Biochemist: The target is a bacterial protein annotated as containing a peptidase S33 tripeptidyl aminopeptidase-like C-terminal domain. Its site is a largely hydrophobic stretch of helices bordered by loops.

The target sequence is: MVRRLLSQGCLTQGFDAPAHGQTAGTQTNGFEIAQAIATVVNVVAPIDCAIAHSLGAASMTLALSEGITCRKVVFLAAVCWLSNSLTKFAKLNRLSPEIEVKLRFLMEEKFGKEVWERVSVDRRVANLHIPALLFHDTGDREVDFEESRAIAQAWHGAQLVATSGLGHKRILRNERVIQQAVDFINF

The starting minibinder, 66 residues long, is: MFEDFSLDLFFFFVKFLFGDDESGVKKILALFSDEEKKNLLKNIKKQSKDGGKSKIVKKVLKELEK

The two are predicted to dock like this:
Amino acid sequence: MVRRLLSQGCLTQGFDAPAHGQTAGTQTNGFEIAQAIATVVNVVAPIDCAIAHSLGAASMTLALSEGITCRKVVFLAAVCWLSNSLTKFAKLNRLSPEIEVKLRFLMEEKFGKEVWERVSVDRRVANLHIPALLFHDTGDREVDFEESRAIAQAWHGAQLVATSGLGHKRILRNERVIQQAVDFINF
Amino acid sequence: MFEDFSLDLFFFFVKFLFGDDESGVKKILALFSDEEKKNLLKNIKKQSKDGGKSKIVKKVLKELEK
């Protein structure tokens, strides 16, 4: 059974990983969550397909880097650069530049200044050869189309399908996108 | 996933930085002004009308309502 990893913009393996905003008990972070997912997948059973949307694609990429295996990957409106996502968060909430700097500092203090490269999807997928299908709408105002272009450039054998008129979220419900993803997964 | 992408970003970074650490919500919210916290609370309530709020959303709401 193909497990669905699209869960309201959160990363799920569709087996037992926490959904966005869920807590599993102990102190963790995004890198530790990716490690935990990879460990469970490799012990329990290989996933046939991984599907991720938006910020979930960044988290899925970390799990792939930790050694989960699957036959195929589908990304929809993927975030490539979490550094850009942090800037976008500050802009959308009209936060002061000082808050953006403090949030950036928290990431760097906890994970080191190289965190931004370490979490960049284009950097992490460069050594992957898993077949991948990427969808991104050219009018996506939340995550720039260039982010998926950068991923497709770095990921050997990835295909990028551009859409228009869907934006960041309706891409998940478009019947042509769904049918192309299903066809890709089945073959 | 929220209809408002800004909330998706907020909760992603809370979880990424602190995972399930309850004190992490306090640390991040301490960076926000009172007005920014007020706006965040209003936005979360607007977007989370449905039942089934996640555990992290409930923790953030609890902290903001203090």
């Amino acid at each position: 059974m193909v497990r669905r990893l699209l869960s309201q913009g959160c990363l799920t393996q569709g087996f037992d990983a926490p959904a966005h905003g869920q807590t599993a008990g102990t102190q963790t972070n995004g890198f530790e969550i990716a490690q935990a997912i990879a460990t469970v997948v490799n012990v329990v059973a290989p996933i046939d397909c991984a599907i991720a949307h938006s910020l979930g694609a960044a988290s899925m990429t970390l799990a792939l880097s930790e050694g989960i295996t699957c036959r195929k990957v589908v990304f929809l409106a993927a975030v490539c650069w979490l550094s850009n996502s942090l800037t976008k968060f500050a802009k959308l909430n009209r936060l002061s530049p000082e808050i953006e700097v403090k949030l950036r500092f928290l990431m760097e203090e906890k994970f080191g200044k190289e965190v931004w490269e370490r979490v960049s999807v284009d950097r992490r997928v460069a050594n992957l050869h898993i077949p991948a299908l990427l969808f991104h709408d050219t009018g996506d105002r939340e995550v720039d189309f260039e982010e998926s272009r950068a991923i497709a450039q770095a990921w050997h054998g990835a295909q990028l399908v551009a859409t228009s008129g869907l934006g960041h979220k309706r891409i998940l419900r478009n019947e042509r996108v769904i049918q192309q993803a299903v066809d890709f997964i089945n073959f | 996933m929220f209809e408002d992408f800004s909330l998706d970003l907020f909760f992603f970074f809370v979880k990424f930085l602190f995972g399930d650490d309850e004190s992490g919500v306090k640390k991040i919210l301490a960076l926000f002004s009172d007005e920014e916290k007020k706006n965040l609370l209003k936005n979360i309530k607007k977007q989370s009308k449905d039942g089934g709020k996640s555990k992290i959303v409930k923790k953030v709401l609890k902290e903001l309502e203090k």

Structural biologist: All structures and binding effects here are computed estimates, untested by experiment. Each round edits the binder's parent sequence, the best so far, and only an improvement replaces it. Contact partners are always target residues.

Biochemist: We begin with F to I at position 2, D to Q at position 8 and F to L at position 13. What happens?

Structural biologist: Predicted affinity is lower. In helix 1, the binder's F13 spans L82, S85 and L86, while leucine keeps only L86. I2 trades a backbone hydrogen bond to K169 for contact with L172, and Q8 stays peripheral. The binder also shifts, so the cause is hard to place.

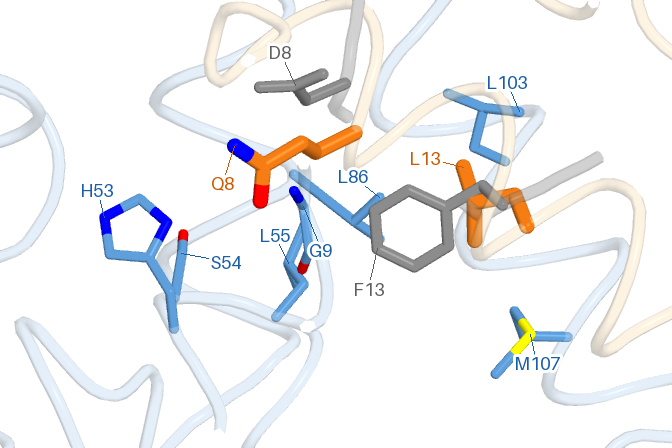
F to L at position 13 and D to Q at position 8 near L55 and L86, with old side chains gray, new ones orange and target residues blue. The close-ups each come from a single predicted structure, whose polar contacts are dashed; a bond that most other predictions lack is treated as absent in the text.

Biochemist: And F to H at position 12, F to W at position 18 and D to E at position 20?

Structural biologist: These are predicted to weaken binding greatly. The binder's F12 lies against L55 and L82; histidine loses L82, and its polar ring may suit these leucines poorly. E20 loses A24, although W18 gains L106 and K110.

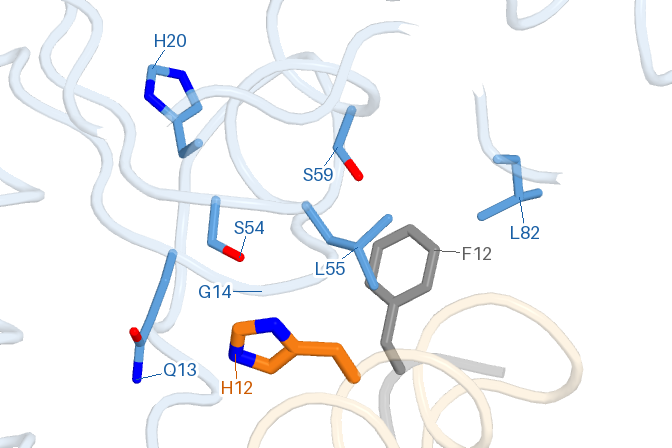
F to H at position 12, near L55 and L82.

Biochemist: What about L to A at position 9, F to M at position 12 and K to V at position 55?

Structural biologist: The set is predicted to be harmless, with no gain to keep. A9 retains S85 but gives up L55, K88 and F89. M12 holds both leucines and adds the target's F15, possibly compensating. The binder's position 55 stays off the interface.

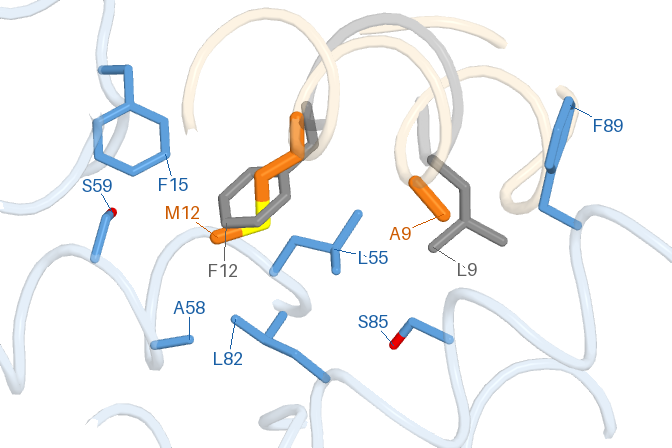
L to A at position 9 and F to M at position 12, near F15, L55 and S85.

Biochemist: Next, S to K at position 6 and S to K at position 54.

Structural biologist: The pair is predicted to be harmful. K6 keeps serine's contact with L92 and adds a hydrogen bond to its backbone; position 54 makes no lasting contact. Elsewhere the binder's L31 and F32 lose L103 and F89 respectively, which may outweigh the gains.

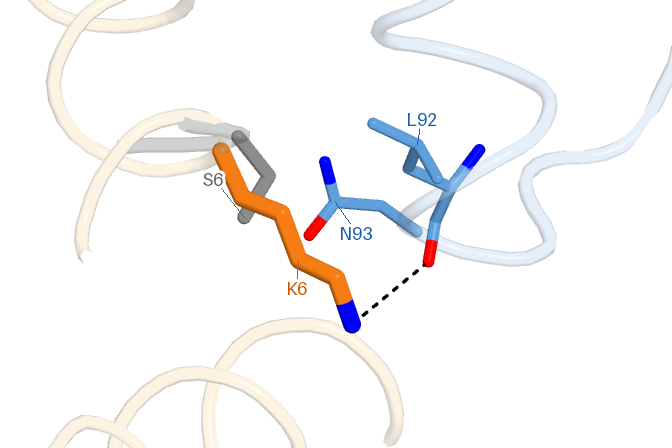
S to K at position 6, beside L92 and N93.

Biochemist: How do E to A at position 3, L to G at position 9 and G to M at position 19 fare?

Structural biologist: Predicted affinity is far lower, and the binder cannot be placed reliably. In the parent sequence, E3 grazes K169, L9 nestles among L55, S85, K88 and F89, and G19 forms a backbone hydrogen bond with T28. Glycine might destabilize helix 1, or methionine constrain the following loop.

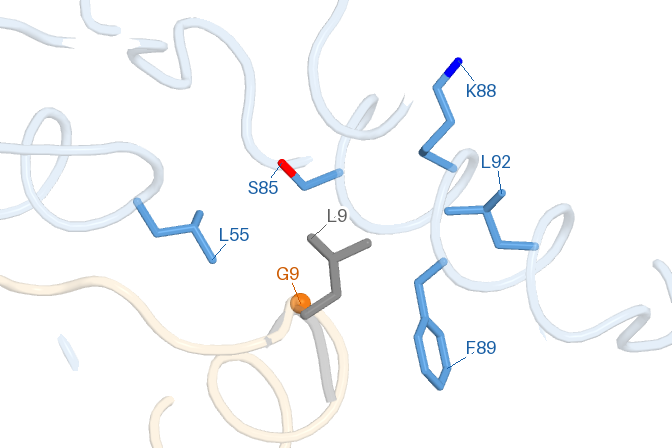
L to G at position 9, with L55, S85 and F89.

Biochemist: Take F to M at position 16, E to D at position 36 and L to F at position 40.

Structural biologist: They are predicted to strengthen binding, and join the parent sequence. The binder shifts, and M16 keeps M107 and F111, drops G30, F31, L62 and V119, and hydrogen-bonds to K110 through its backbone. In helix 3, D36 adds I99 and hydrogen bonds with S96 to the existing L95 contact. F40 reaches F89 and N93, where leucine had no steady partner. Helix 3 may be better anchored, though the edits aren't separable.

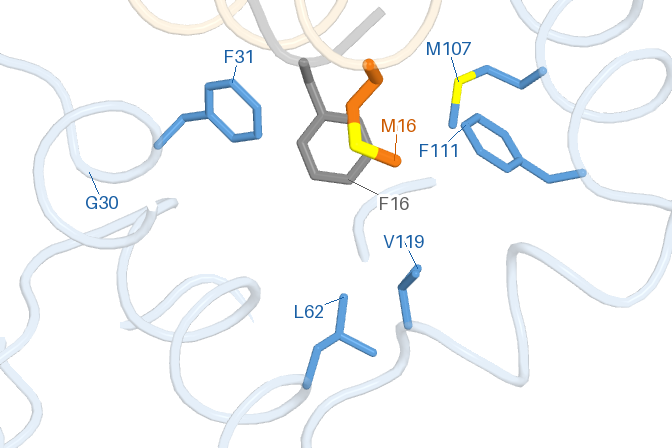
F to M at position 16, near F31, M107 and F111.

Biochemist: Then D to W at position 8, L to V at position 9 and F to K at position 32?

Structural biologist: Predicted affinity falls sharply. The binder's loop residue F32 covers F89, L95 and I99, whereas lysine keeps only I99 and brings charge to a greasy patch. V9 retains leucine's partners, though valine favors helices less. W8, unlike the marginal aspartate, settles against G14, T28, S54 and L55, so added contact alone is insufficient.

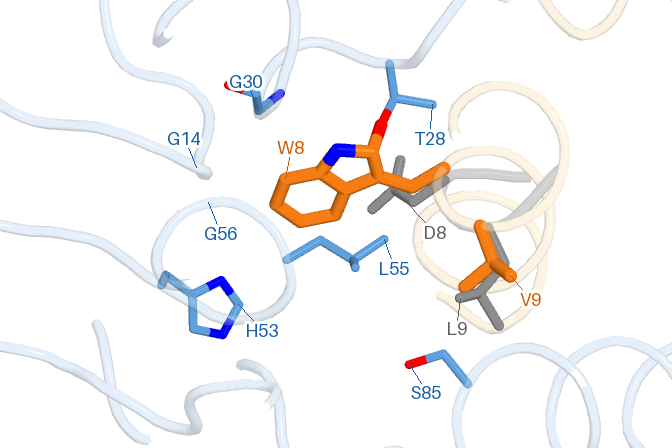
D to W at position 8 and L to V at position 9, near T28, L55 and S85.

Biochemist: What of F to L at position 13 with N to A at position 43?

Structural biologist: Predicted affinity is about the same, so neither is kept. L13 holds L86 and M107 and swaps L82 for L103, suggesting that leucine can serve in this setting. A43 forfeits asparagine's hydrogen bond to N93, while the binder's E3 gains a salt bridge with R173.

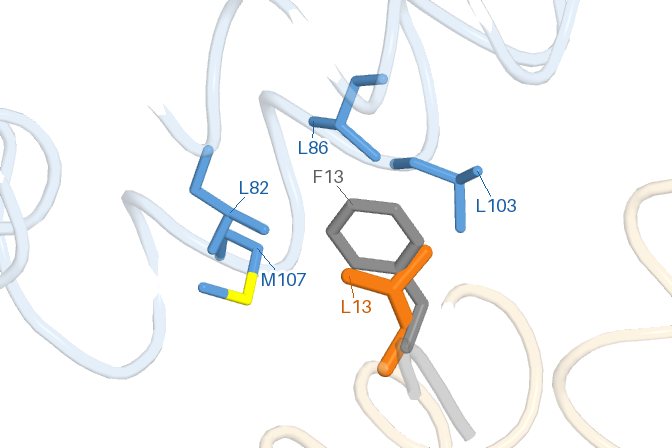
F to L at position 13, among L82, L86, L103 and M107.

Biochemist: And D to L at position 21 with I to E at position 56?

Structural biologist: These are predicted to be helpful, and both carry forward. Neither position, in helices 2 and 4, touches the target steadily before or after. The binder's F5 gains V79, but the contacts don't really explain the result.

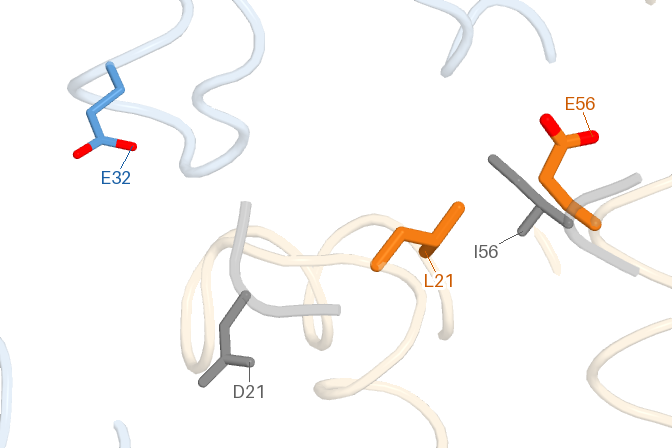
D to L at position 21 and I to E at position 56, with the target's E32.

Biochemist: Now M to K at position 1, F to W at position 5 and L to Y at position 9.

Structural biologist: Binding is predicted to weaken. The binder's F5, in its opening loop, sits among V79, E142, V143 and H168; tryptophan keeps only E142 and picks up L92. Y9 loses S85, and K1 loses P18. The bigger side chains at 5 and 9 may fit poorly.

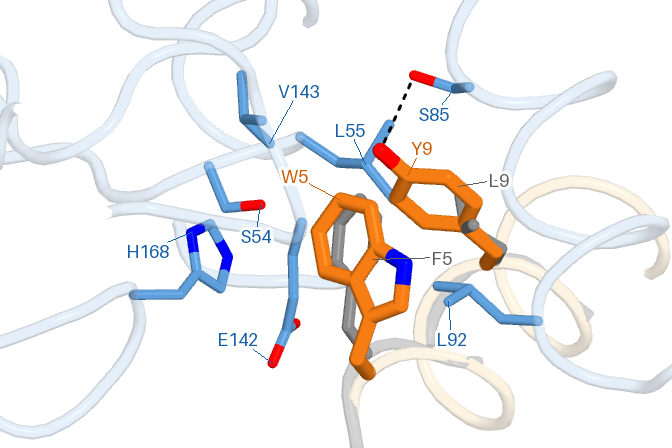
F to W at position 5 and L to Y at position 9, near L55, L92 and E142.

Biochemist: What about M to K at position 1, F to L at position 5 and I to L at position 28?

Structural biologist: Predicted affinity is lower again. L5 loses the same partners as tryptophan, while L28 preserves contact with L103. Phenylalanine may have the best shape for position 5, but both rounds include K1, which again loses P18.

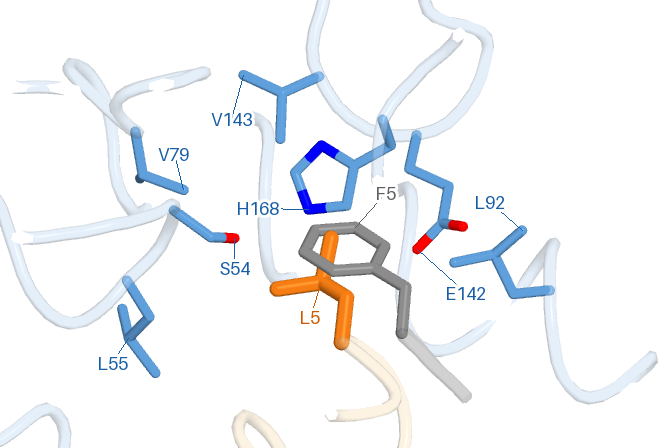
F to L at position 5, near V79, L92, E142 and V143.

Biochemist: Consider K to Y at position 15 and D to E at position 36.

Structural biologist: Together they are predicted to be harmful. Y15 exchanges T28 and N29 for P18 and A19. E36 keeps the hydrogen bond to the S96 backbone but loses the one to its side chain, and the binder's N39 loses its bond to R94. Shorter aspartate may fit this loop better.

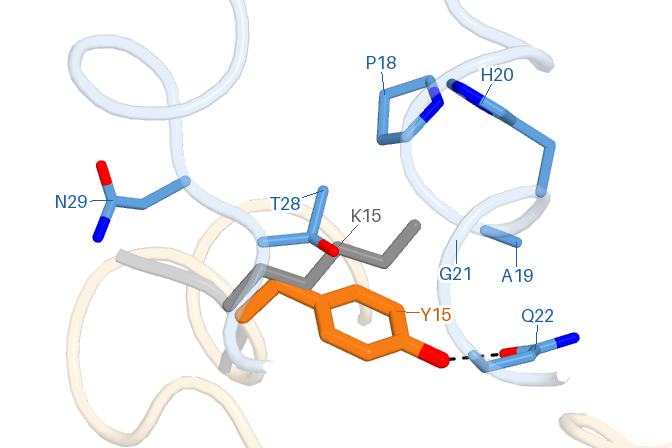
K to Y at position 15, near P18, A19, T28 and N29.

Biochemist: And F to R at position 10, K to R at position 15 and D to A at position 36?

Structural biologist: They are predicted to weaken binding severely. A36 has no carboxylate and loses the bonds to S96, along with I99. R15 keeps T28 but loses N29. R10 stays against F89 and adds hydrogen bonds to L92 and N93, though its charge may be costly beside that ring.

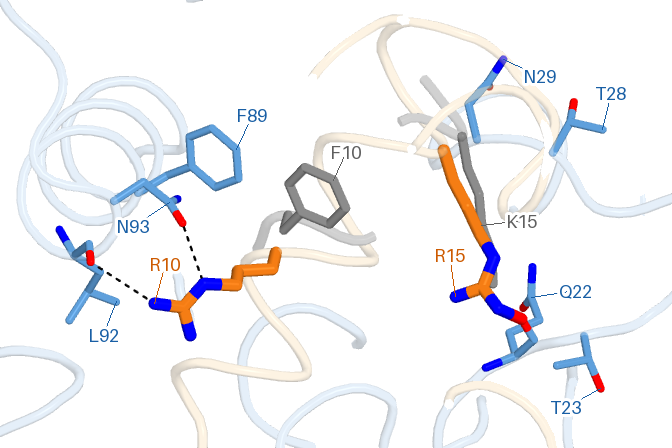
F to R at position 10 and K to R at position 15, near T28, F89 and N93.

Biochemist: How about D to Q at position 4 and N to T at position 43?

Structural biologist: Predicted affinity is essentially unchanged, and the parent sequence stands. Position 4 only brushes K169 either way. T43 still touches N93 but hydrogen-bonds to the L92 backbone instead, so the position seems tolerant.

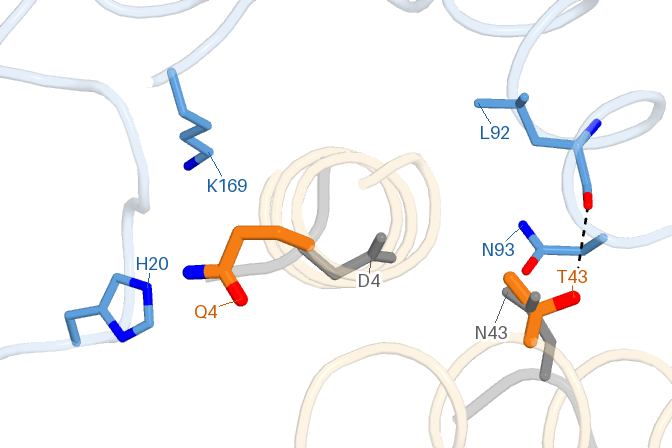
D to Q at position 4 and N to T at position 43, with L92, N93 and K169.

Biochemist: Next come F to V at position 10, G to Q at position 19 and N to Q at position 39.

Structural biologist: The combination is predicted to be harmful. V10 still meets F89, with a smaller side chain, and Q19 picks up Q27. Q39 touches R94 and L95 but loses asparagine's hydrogen bond to the R94 backbone, perhaps by being too long.

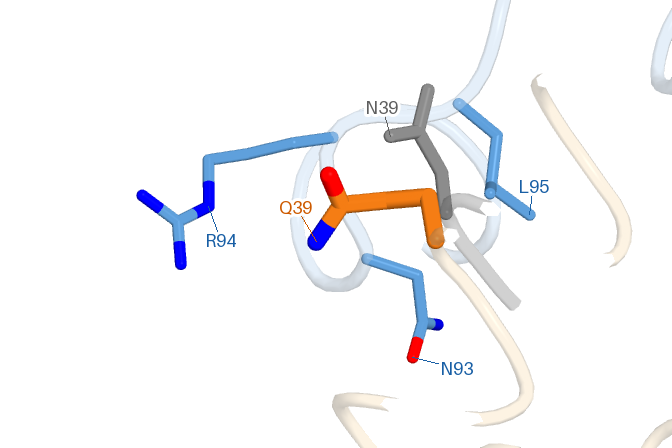
N to Q at position 39, beside N93, R94 and L95.

Biochemist: What happens with F to H at position 2 and K to Q at position 15?

Structural biologist: They are predicted to be harmless, without earning a place. The binder's F2 only skims P18, and histidine has no stable partner. Q15 gives up T28 and N29, suggesting those contacts matter little.

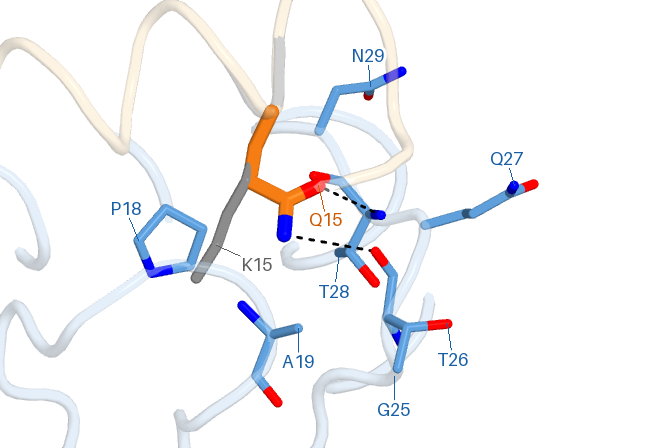
K to Q at position 15, near A19, T28 and N29.

Biochemist: And F to H at position 10, F to M at position 11 and F to A at position 13?

Structural biologist: Predicted affinity is much lower, with no dependable binding arrangement. In the parent sequence, F10 meets F89, F13 rests on L82, L86 and M107, and F11 has no steady partner. Stripping hydrophobic bulk from positions 10 and 13 is a plausible cause.

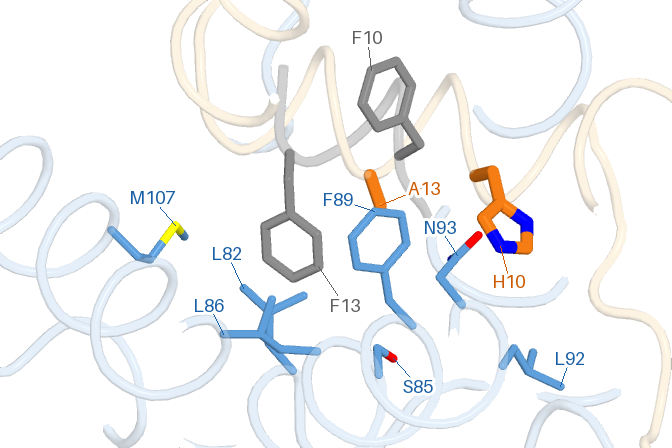
F to H at position 10 and F to A at position 13, near L86, F89 and M107.

Biochemist: What about E to F at position 3, L to M at position 9 and K to Y at position 15?

Structural biologist: These are predicted to strengthen binding, and are kept. M9 retains L55, S85 and F89, F3 loses a backbone hydrogen bond to K169, and Y15 makes no lasting contact. The binder shifts, its F5 leaving V79 and H168 for S85, K88 and F89. Flexible methionine may permit that repacking, but no edit is isolated.

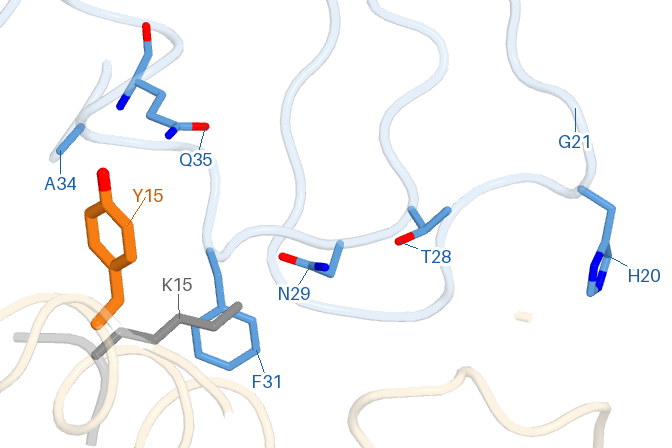
K to Y at position 15, near T28, N29 and F31.

Biochemist: Which design is best overall?

Structural biologist: That one, with a confidently modeled interface and predicted affinity far above the start: MFFDFSLDMFFFFVYMLFGDLESGVKKILALFSDEDKKNFLKNIKKQSKDGGKSKEVKKVLKELEK

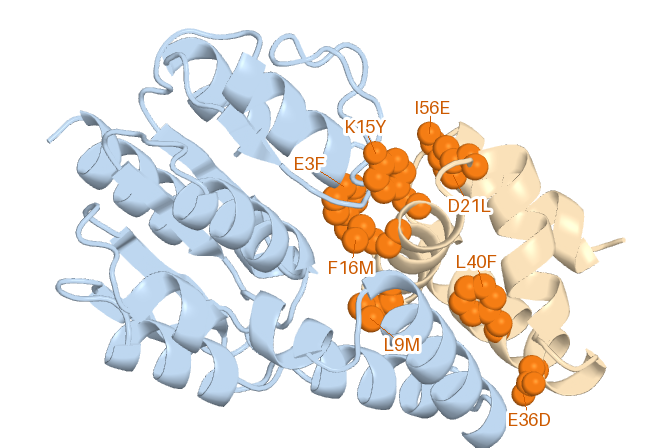
The final complex, target pale blue and binder pale orange, with side chains that differ from the start as orange spheres.

Biochemist: So what does this target want from a binder?

Structural biologist: The predictions favor a hydrophobic face on helix 1 and the loop before it, with the caution that edits always came in groups. That means phenylalanine at binder position 5 between F89 and V143, methionine or leucine at 9 against L55, and phenylalanine at 10 on F89. Phenylalanine or methionine at 12 covers L82, phenylalanine or leucine at 13 covers L86, and the binder's M16 and L17 meet M107.

Farther along, they favor the binder's F32 on L95 and I99, its F40 on F89, and short polar side chains facing the target's loop: D36 bonding to S96 and N39 to the R94 backbone. Binder positions 2, 4, 15 and 43 look forgiving. The predictions argue against polar or charged replacements at 10, 12 and 32, glycine at 9, alanine at 13 or 36, and tryptophan or leucine at 5.